User: The target is large ribosomal subunit protein uL29.

Target sequence: MKTNKYVEELQAKSTTELNETLVAAKKELFNLRFQNATNQLDNTSRIKDVRKNIARIQTVISQKAKAAN

Starting nanobody: QVQLQESGGGLEQPGGSLRLSCATSGVSIEDILIGWYRQAPGKQRELVATFGFGGIIIYADFVEGRFTISRDNAKNTVYLQMNGLRPEDTAVYYCHAVRPDLSTLDGKQYWGQGTQVTVSS

This is the structural model for those sequences.
């Protein structure tokens, strides 16, 4: 069985911490798009990673909401 | 309806200065990511400077400390102070805004009509 260390770290967070992490990740994505446009540096890999992390955070939030009900 | 209107372009000598203004209506500049792009003839539009999330300011490398972006929230206006102008700064300068939607990870983009900056050689 594969263990995703990032997902385990997310599962240890409170819902408040997860929402803060989610907002921060989304804001980072917008800033990366600007940085990618300015200096010819290819941030495409980081952009993909941040998108994946946003999806992971949303999944953990949804799982916690189900468990609380 | 969001509208962006640039002004302050013109003809300048190398080493001179210009201050561009972007008057914004239909949205508070505090709620958008707003800044400046430019397009020289035959080239693609490129970012000059913008406000990003977290109060950060992002400048293109070619700015090299010569330009300063600022804003006046009370006037709903964003500025680009351009010092040390060079002939290669000759371009149409556009005000650009993104109205981010964090729920969809998209952002509606808005462009002004552009203001011509010409730096004679």
């Amino acid at each position: 069985m594969k263990t995703n260390k990032y997902v385990e770290e997310l599962q240890a967070k409170s819902t408040t911490e997860l929402n803060e992490t989610l907002v921060a990740a989304k804001k980072e994505l917008f800033n990366l798009r600007f940085q990618n446009a300015t200096n010819q540096l290819d941030n495409t890999s980081r952009i993909k990673d941040v998108r994946k992390n946003i999806a992971r955070i949303q999944t953990v939030i949804s799982q916690k909401a189900k468990a609380a009900n | 309806q969001v509208q962006l209107q640039e002004s302050g372009g013109g003809l300048e000598q190398p080493g001179g200065s210009l201050r561009l203004s972007c008057a914004t209506s239909g949205v508070s500049i505090e709620d958008i990511l707003i800044g400046w792009y430019r397009q020289a003839p035959g080239k693609q539009r490129e970012l000059v400077a913008t406000f990003g999330f977290g109060g950060i300011i992002i400048y293109a490398d070619f700015v090299e400390g010569r330009f300063t972006i600022s804003r006046d929230n009370a006037k709903n206006t964003v500025y680009l102070q351009m010092n040390g102008l060079r002939p290669e700064d000759t371009a149409v300068y556009y005000c650009h805004a993104v109205r981010p939607d964090l729920s969809t990870l998209d952002g509606k983009q808005y462009w002004g009509q552009g203001t011509q900056v010409t730096v004679s050689s």

Advisor: Every structure and outcome here is a model's prediction, not an experimental measurement.

User: With residues numbered sequentially along each chain, describe the binding consequence of the binder variant L105G+D106G.

Advisor: None, as predicted. Binder Leu105 rests against target Lys26, Leu29 and Ile54. Glycine gives that up but keeps the backbone hydrogen bond to target Arg33, which needs no side chain. Binder position 106 still only grazes target Phe30, while binder Val98 gains contact with that ring, perhaps offsetting the loss. The starting design remains the incumbent.

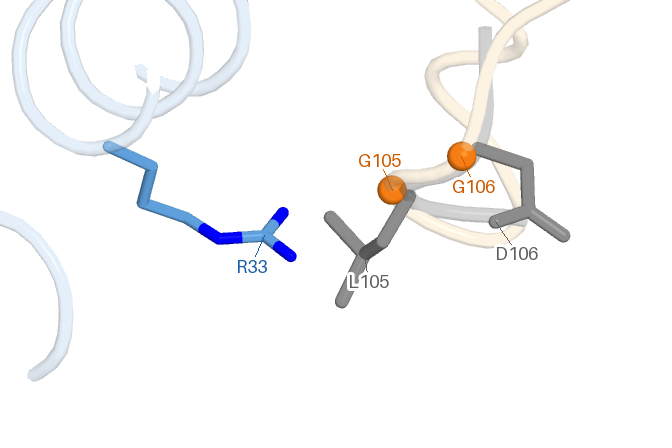
L105G+D106G near target Arg33, with the old binder overlaid on the new pose, old side chains in gray, new residues in orange and target residues in blue. In every panel, a dashed line is a polar contact in that particular model; only those that persist from model to model count as bonds in the text.

User: What would you expect from F53V?

Advisor: Expect weaker binding, likely, so the incumbent stays. Binder Phe53 lies against target Lys27 and Phe30, and its backbone hydrogen-bonds to target Asn31. The variant cannot be placed reliably, so it is only an inference that valine is too short to replace the ring.

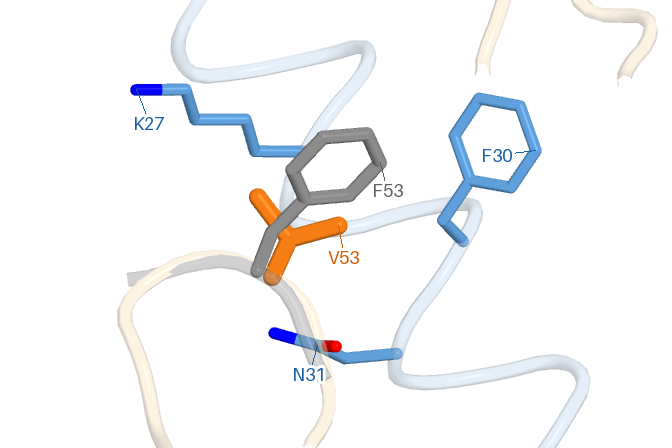
F53V beside target Lys27, Phe30 and Asn31.

User: Would S103R+D106E disrupt binding?

Advisor: No, predicted binding looks undisturbed. Before and after, binder position 103 only brushes target Lys26, and 106 only brushes target Phe30. Neither longer side chain finds a firm partner, and neither is kept.

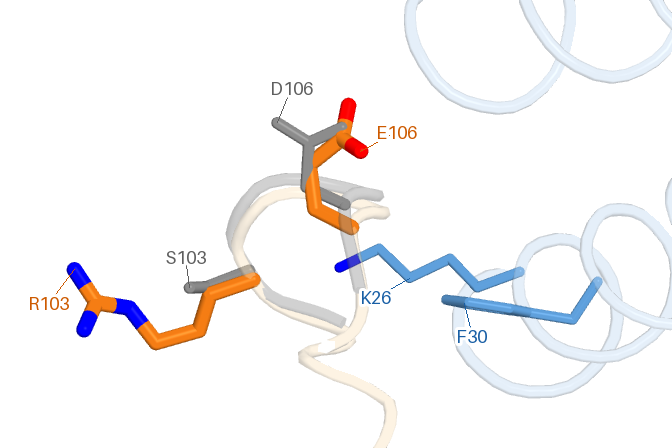
S103R+D106E with target Lys26 and Phe30.

User: True or false: L33I+I56R would boost affinity.

Advisor: True, predicted affinity goes up, and this becomes the incumbent. Binder Ile33 covers target Phe30 and Phe34, as leucine does. Binder Arg56 keeps isoleucine's contact with target Asn31, and its long, charged side chain adds a salt bridge to target Glu28 and a hydrogen bond to Gln35. Binder Val98 also settles against target Phe34. The new polar contacts plausibly help, but neither substitution can be credited alone.

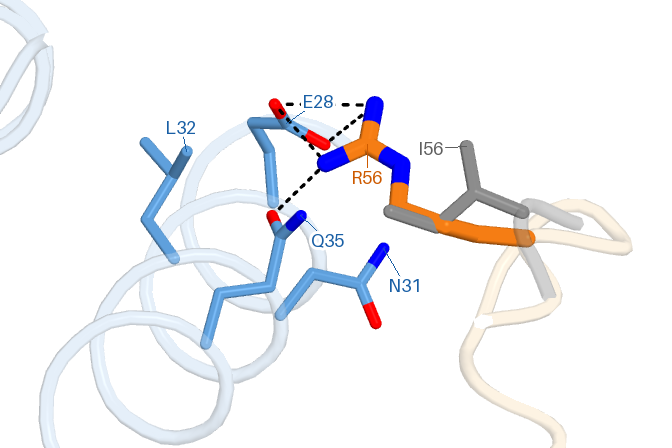
I56R with target Glu28, Asn31, Leu32 and Gln35, the old binder overlaid on the new pose.

User: What does P100S+D106F bring for binding?

Advisor: Decline, and the predicted drop is large. In the incumbent, binder Pro100 sits against target Phe30, which binder Asp106 hardly reaches. The variant has no dependable pose. Losing proline's rigid, nonpolar ring may matter, but so may the bulky phenylalanine. Both are discarded.

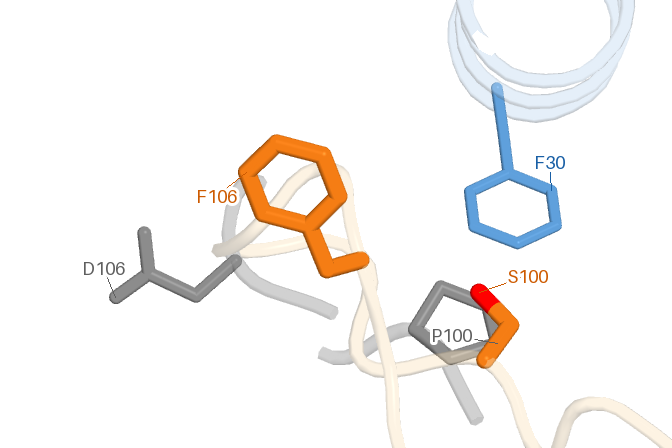
P100S+D106F near target Phe30.

User: What should I expect if F53Y is applied?

Advisor: Expect much weaker binding, likely, so phenylalanine stays. Binder Phe53 nestles among target Lys27, Phe30 and Asn31. Tyrosine adds only a hydroxyl, which may be too bulky or polar for that spot, though its placement is too uncertain to tell. Together with valine's result, this suggests a closely fitted site.

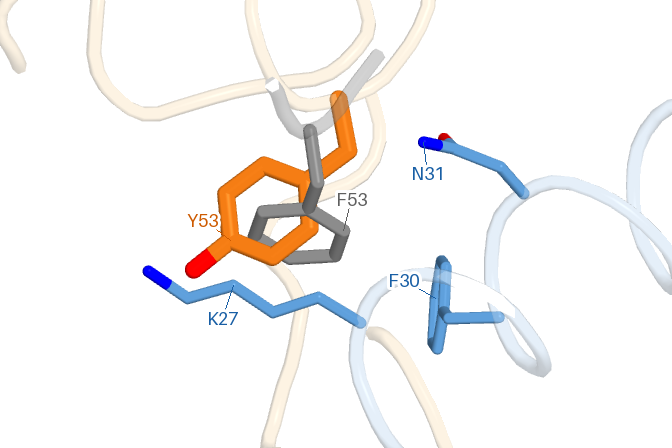
F53Y among target Lys27, Phe30 and Asn31.

User: Would D106S disrupt binding?

Advisor: Yes, predicted binding is severely disrupted, and the variant is dropped. The contacts do not explain this: binder Asp106 only skims target Phe30, and the variant yields no trustworthy pose. Earlier paired substitutions, on the starting design, tolerate glycine and glutamate here.

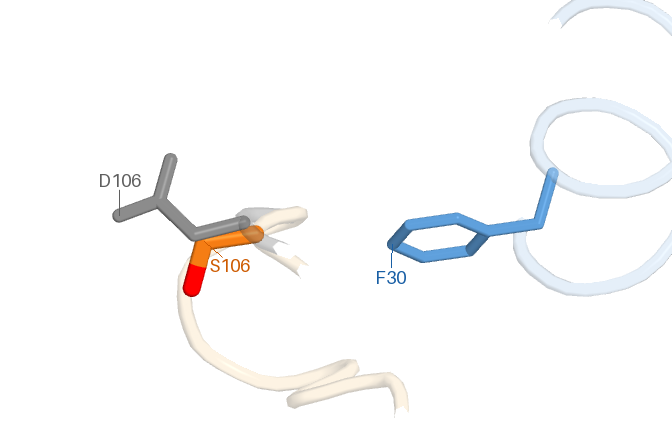
D106S near target Phe30.

User: True or false: G52L would raise affinity.

Advisor: True, computed affinity rises. Binder Gly52, lacking a side chain, scarcely meets target Asn31. Leucine reaches target Asn31, Phe34 and Gln35, probably filling vacant space along the helix. Binder Arg56 gives up its packing against target Asn31, and binder Ile58 against target Gln35, but the trade appears worthwhile. G52L joins L33I+I56R in the incumbent.

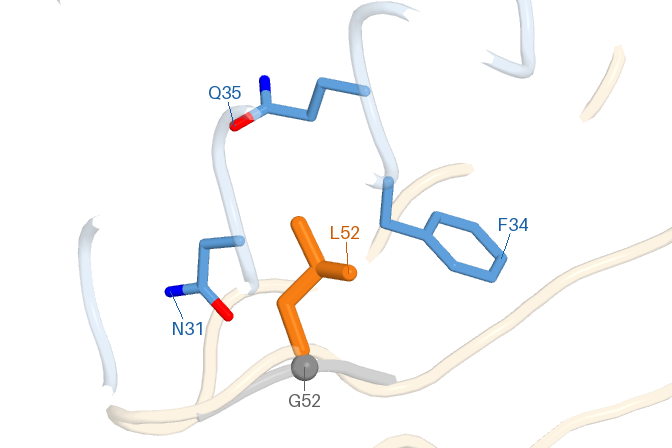
G52L beside target Asn31, Phe34 and Gln35.

User: Give a verdict on the effect of L52K+G107E on binding.

Advisor: None, by prediction, so the incumbent holds. Binder Lys52 loses leucine's contact with target Phe34 but still lies along Asn31 and Gln35, and it hydrogen-bonds to the latter. That bond may compensate for the lost nonpolar contact. Binder Glu107 stays marginal, like glycine, just brushing target Phe30 and now Arg33.

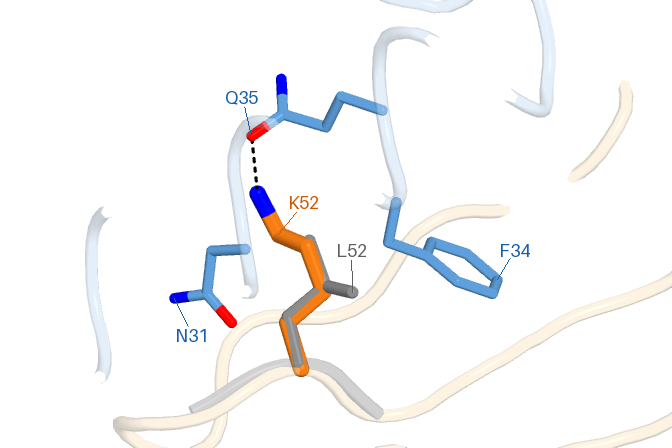
L52K beside target Asn31, Phe34 and Gln35.

User: What would you expect from G107Q?

Advisor: Expect stronger binding, probably. Binder Gly107 makes only glancing contact with target Phe30, whereas glutamine lies against the ring. Covering more of that aromatic surface is the likely benefit, and G107Q is carried into the incumbent.

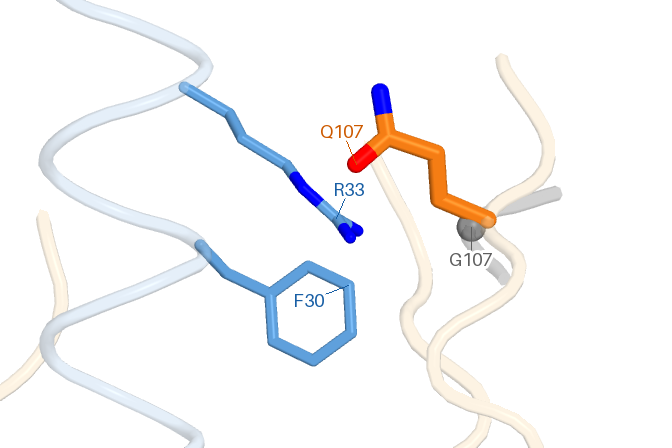
G107Q with target Phe30 and Arg33.

User: Would S103E+Q109E disrupt binding?

Advisor: No, modelled binding looks undisturbed. A glutamate might pair with target Lys26, but binder Glu103 only grazes it, as serine does. Binder position 109 has no consistent target contact with either side chain. The incumbent is unchanged.

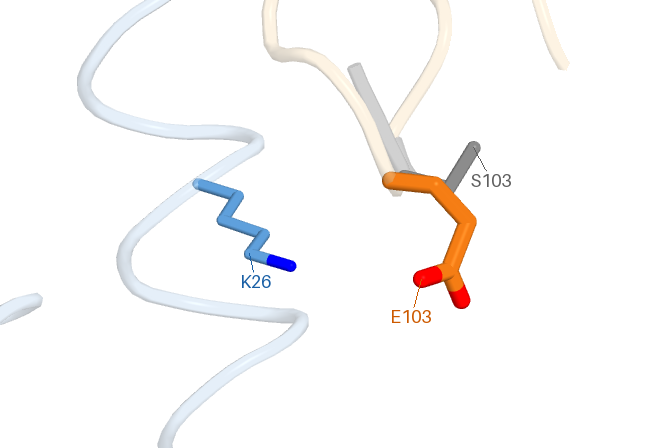
S103E near target Lys26.

User: True or false: L52R+R56K would boost affinity.

Advisor: False; predicted affinity goes down, and neither is kept. Binder Arg52 retains leucine's packing against target Asn31 and Phe34 and hydrogen-bonds to the Asn31 backbone, while a hydrogen bond replaces its packing against target Gln35. Binder Lys56 trades arginine's bond to target Gln35 for a salt bridge to Glu28. Meanwhile, binder Tyr37 loses contact with target Phe34. The polar gains may not repay the lost packing and the cost of shedding water.

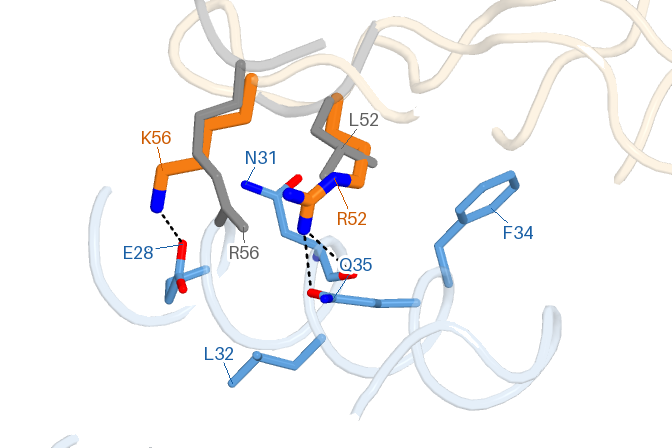
L52R+R56K with target Glu28, Asn31, Phe34 and Gln35.

User: What is the binding consequence of Y59L+S103E?

Advisor: None is predicted. Binder Tyr59 has a faint contact with target Gln40, as does binder Ser103 with target Lys26, and neither replacement holds a steady one. Binder Tyr37 again leaves target Phe34, so that loss need not be costly by itself. The incumbent stays.

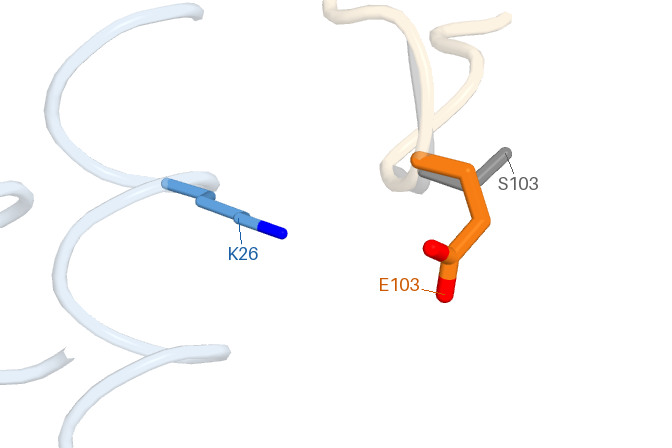
S103E, from Y59L+S103E, with target Lys26.

User: What should I expect from Q107E?

Advisor: Expect roughly unchanged binding. Binder Gln107 leans on target Phe30, while the similarly sized but negative glutamate forms a salt bridge with target Arg33 instead. The interactions seem to be of comparable value, and glutamine is retained.

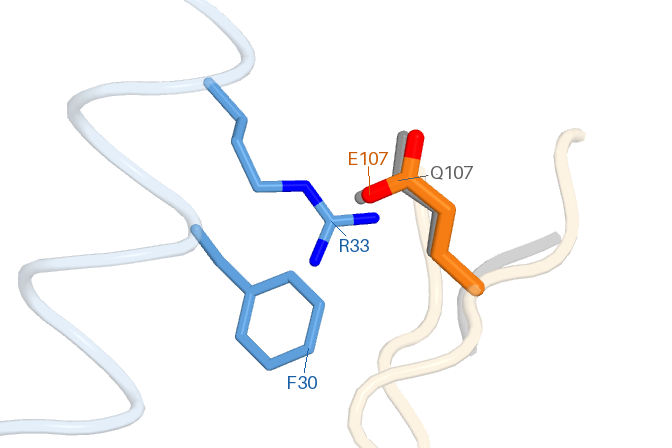
Q107E with target Phe30 and Arg33.

User: Would S103E alone disrupt binding?

Advisor: No, it looks undisturbed in the prediction. Serine or glutamate, binder position 103 hardly meets target Lys26. Variants with either charge here come out level, which suggests a peripheral position. Serine stays.

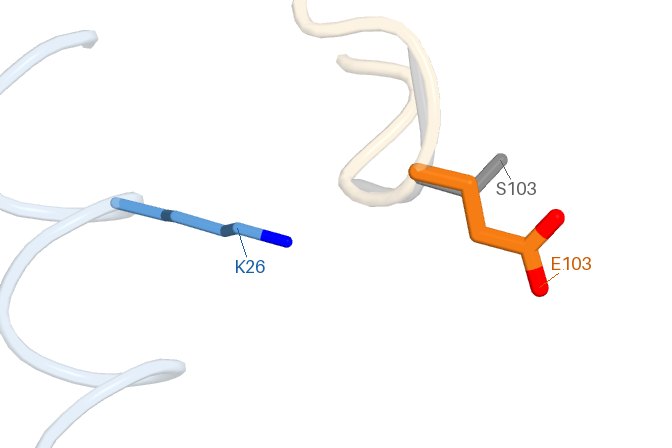
S103E alone, near target Lys26.

User: True or false: D101E would raise affinity.

Advisor: False; computed affinity stays level. Binder Asp101 only skims target Phe30, and glutamate, with the same charge and slightly more reach, does likewise. The incumbent holds.

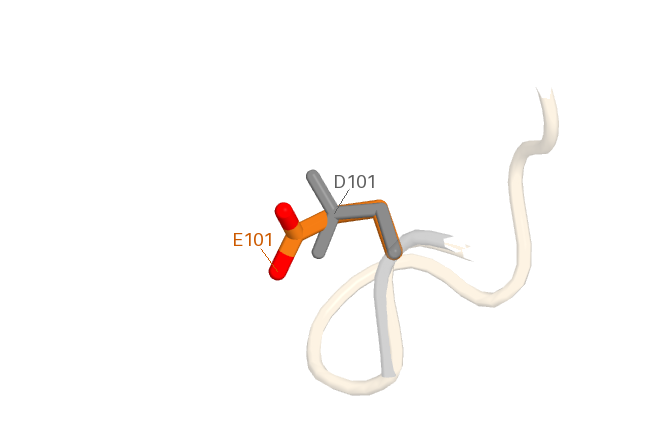
D101E, with no target residue close enough to be drawn.

User: Describe the effect of D106V on binding.

Advisor: None, as modelled, so aspartate stays. Binder position 106 remains at the fringe of target Phe30. Since valine also removes the negative charge, charge loss alone is unlikely to explain the steep drop with serine.

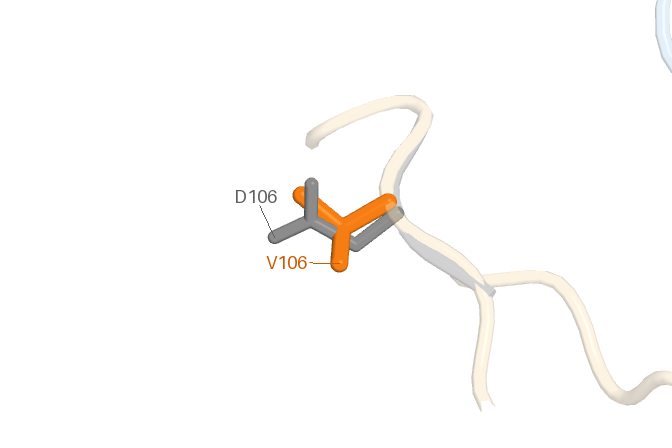
D106V, with no target residue near enough to show.

User: What would you expect if F53K is applied?

Advisor: Expect far weaker binding, likely, and no change of incumbent. Binder Lys53 preserves the packing against target Lys27 and Asn31 and the backbone hydrogen bond to Asn31, but loses target Phe30. Binder Ile33 also comes off target Phe30, and binder Tyr37 off target Phe34. A flexible, charged chain apparently cannot replace the contact between aromatic rings.

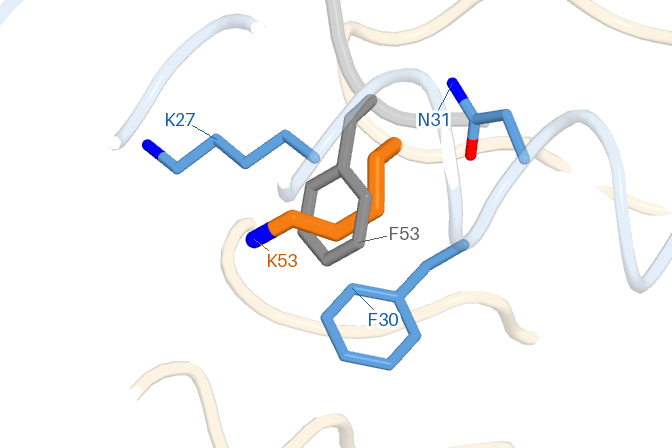
F53K among target Lys27, Phe30 and Asn31.

User: Would V98F disrupt binding?

Advisor: Yes, predicted binding weakens, so valine stays. Binder Val98 contacts target Phe34. Phenylalanine reaches target Phe30 too, and binder Gln107 gains a hydrogen bond to target Arg33. However, binder Ile33 loses target Phe30, and binder Tyr37 and Ile58 lose target Phe34. The larger ring probably crowds out its neighbours.

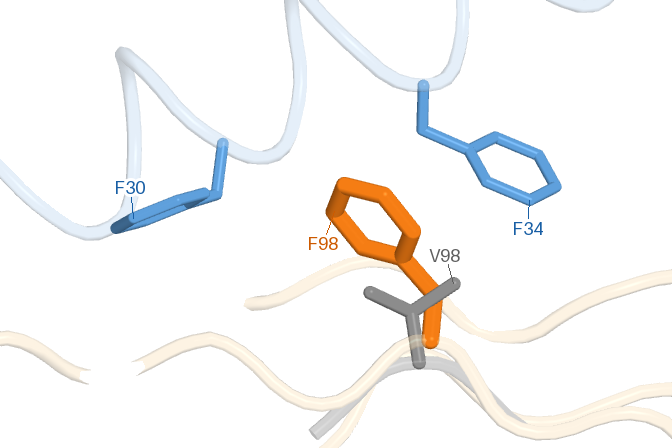
V98F beside target Phe30 and Phe34.

User: Which design is best overall?

Advisor: The incumbent carrying L33I+G52L+I56R+G107Q. It is predicted to bind far better than the starting nanobody, and its interface is modelled with confidence.

Final sequence: QVQLQESGGGLEQPGGSLRLSCATSGVSIEDIIIGWYRQAPGKQRELVATFLFGGRIIYADFVEGRFTISRDNAKNTVYLQMNGLRPEDTAVYYCHAVRPDLSTLDQKQYWGQGTQVTVSS

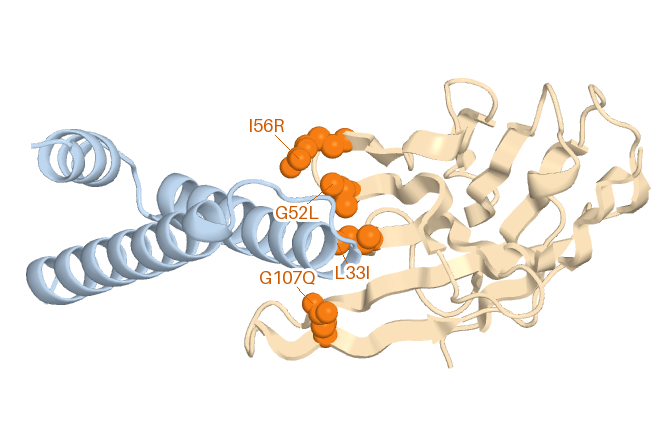
The whole final complex, with the target pale blue, the binder pale orange and the side chains of L33I+G52L+I56R+G107Q as orange spheres.

User: What does this target want from a binder?

Advisor: The predictions favor a snug, largely nonpolar surface around Phe30 and Phe34, which sit a turn apart on a target helix. Binder Phe53, Pro100, Leu102, Leu105 and Gln107 surround target Phe30. Binder Tyr37, Leu47, Thr50, Leu52, Ile58 and Val98 surround target Phe34, and binder Ile33 spans both rings. The backbones of binder Phe53, Leu102 and Leu105 hydrogen-bond to target Asn31, Lys26 and Arg33, respectively.

On the binder, they favor phenylalanine at 53 and side chains that reach the helix in place of glycine: leucine at 52, and glutamine or glutamate at 107. Arginine at 56, which can bond to target Gln35, is favored in combination with isoleucine at 33. The substitutions tried at binder positions 59, 101, 103 and 109 make little difference.

They disfavor valine, tyrosine or lysine at binder position 53, a bulky ring at 98, and the pairs L52R+R56K and P100S+D106F. D106S is also one to avoid, although the contacts give no reason. Overall, the predictions favor added bulk where it fills an apparent gap and leaves the packing around the target's Phe30 and Phe34 intact.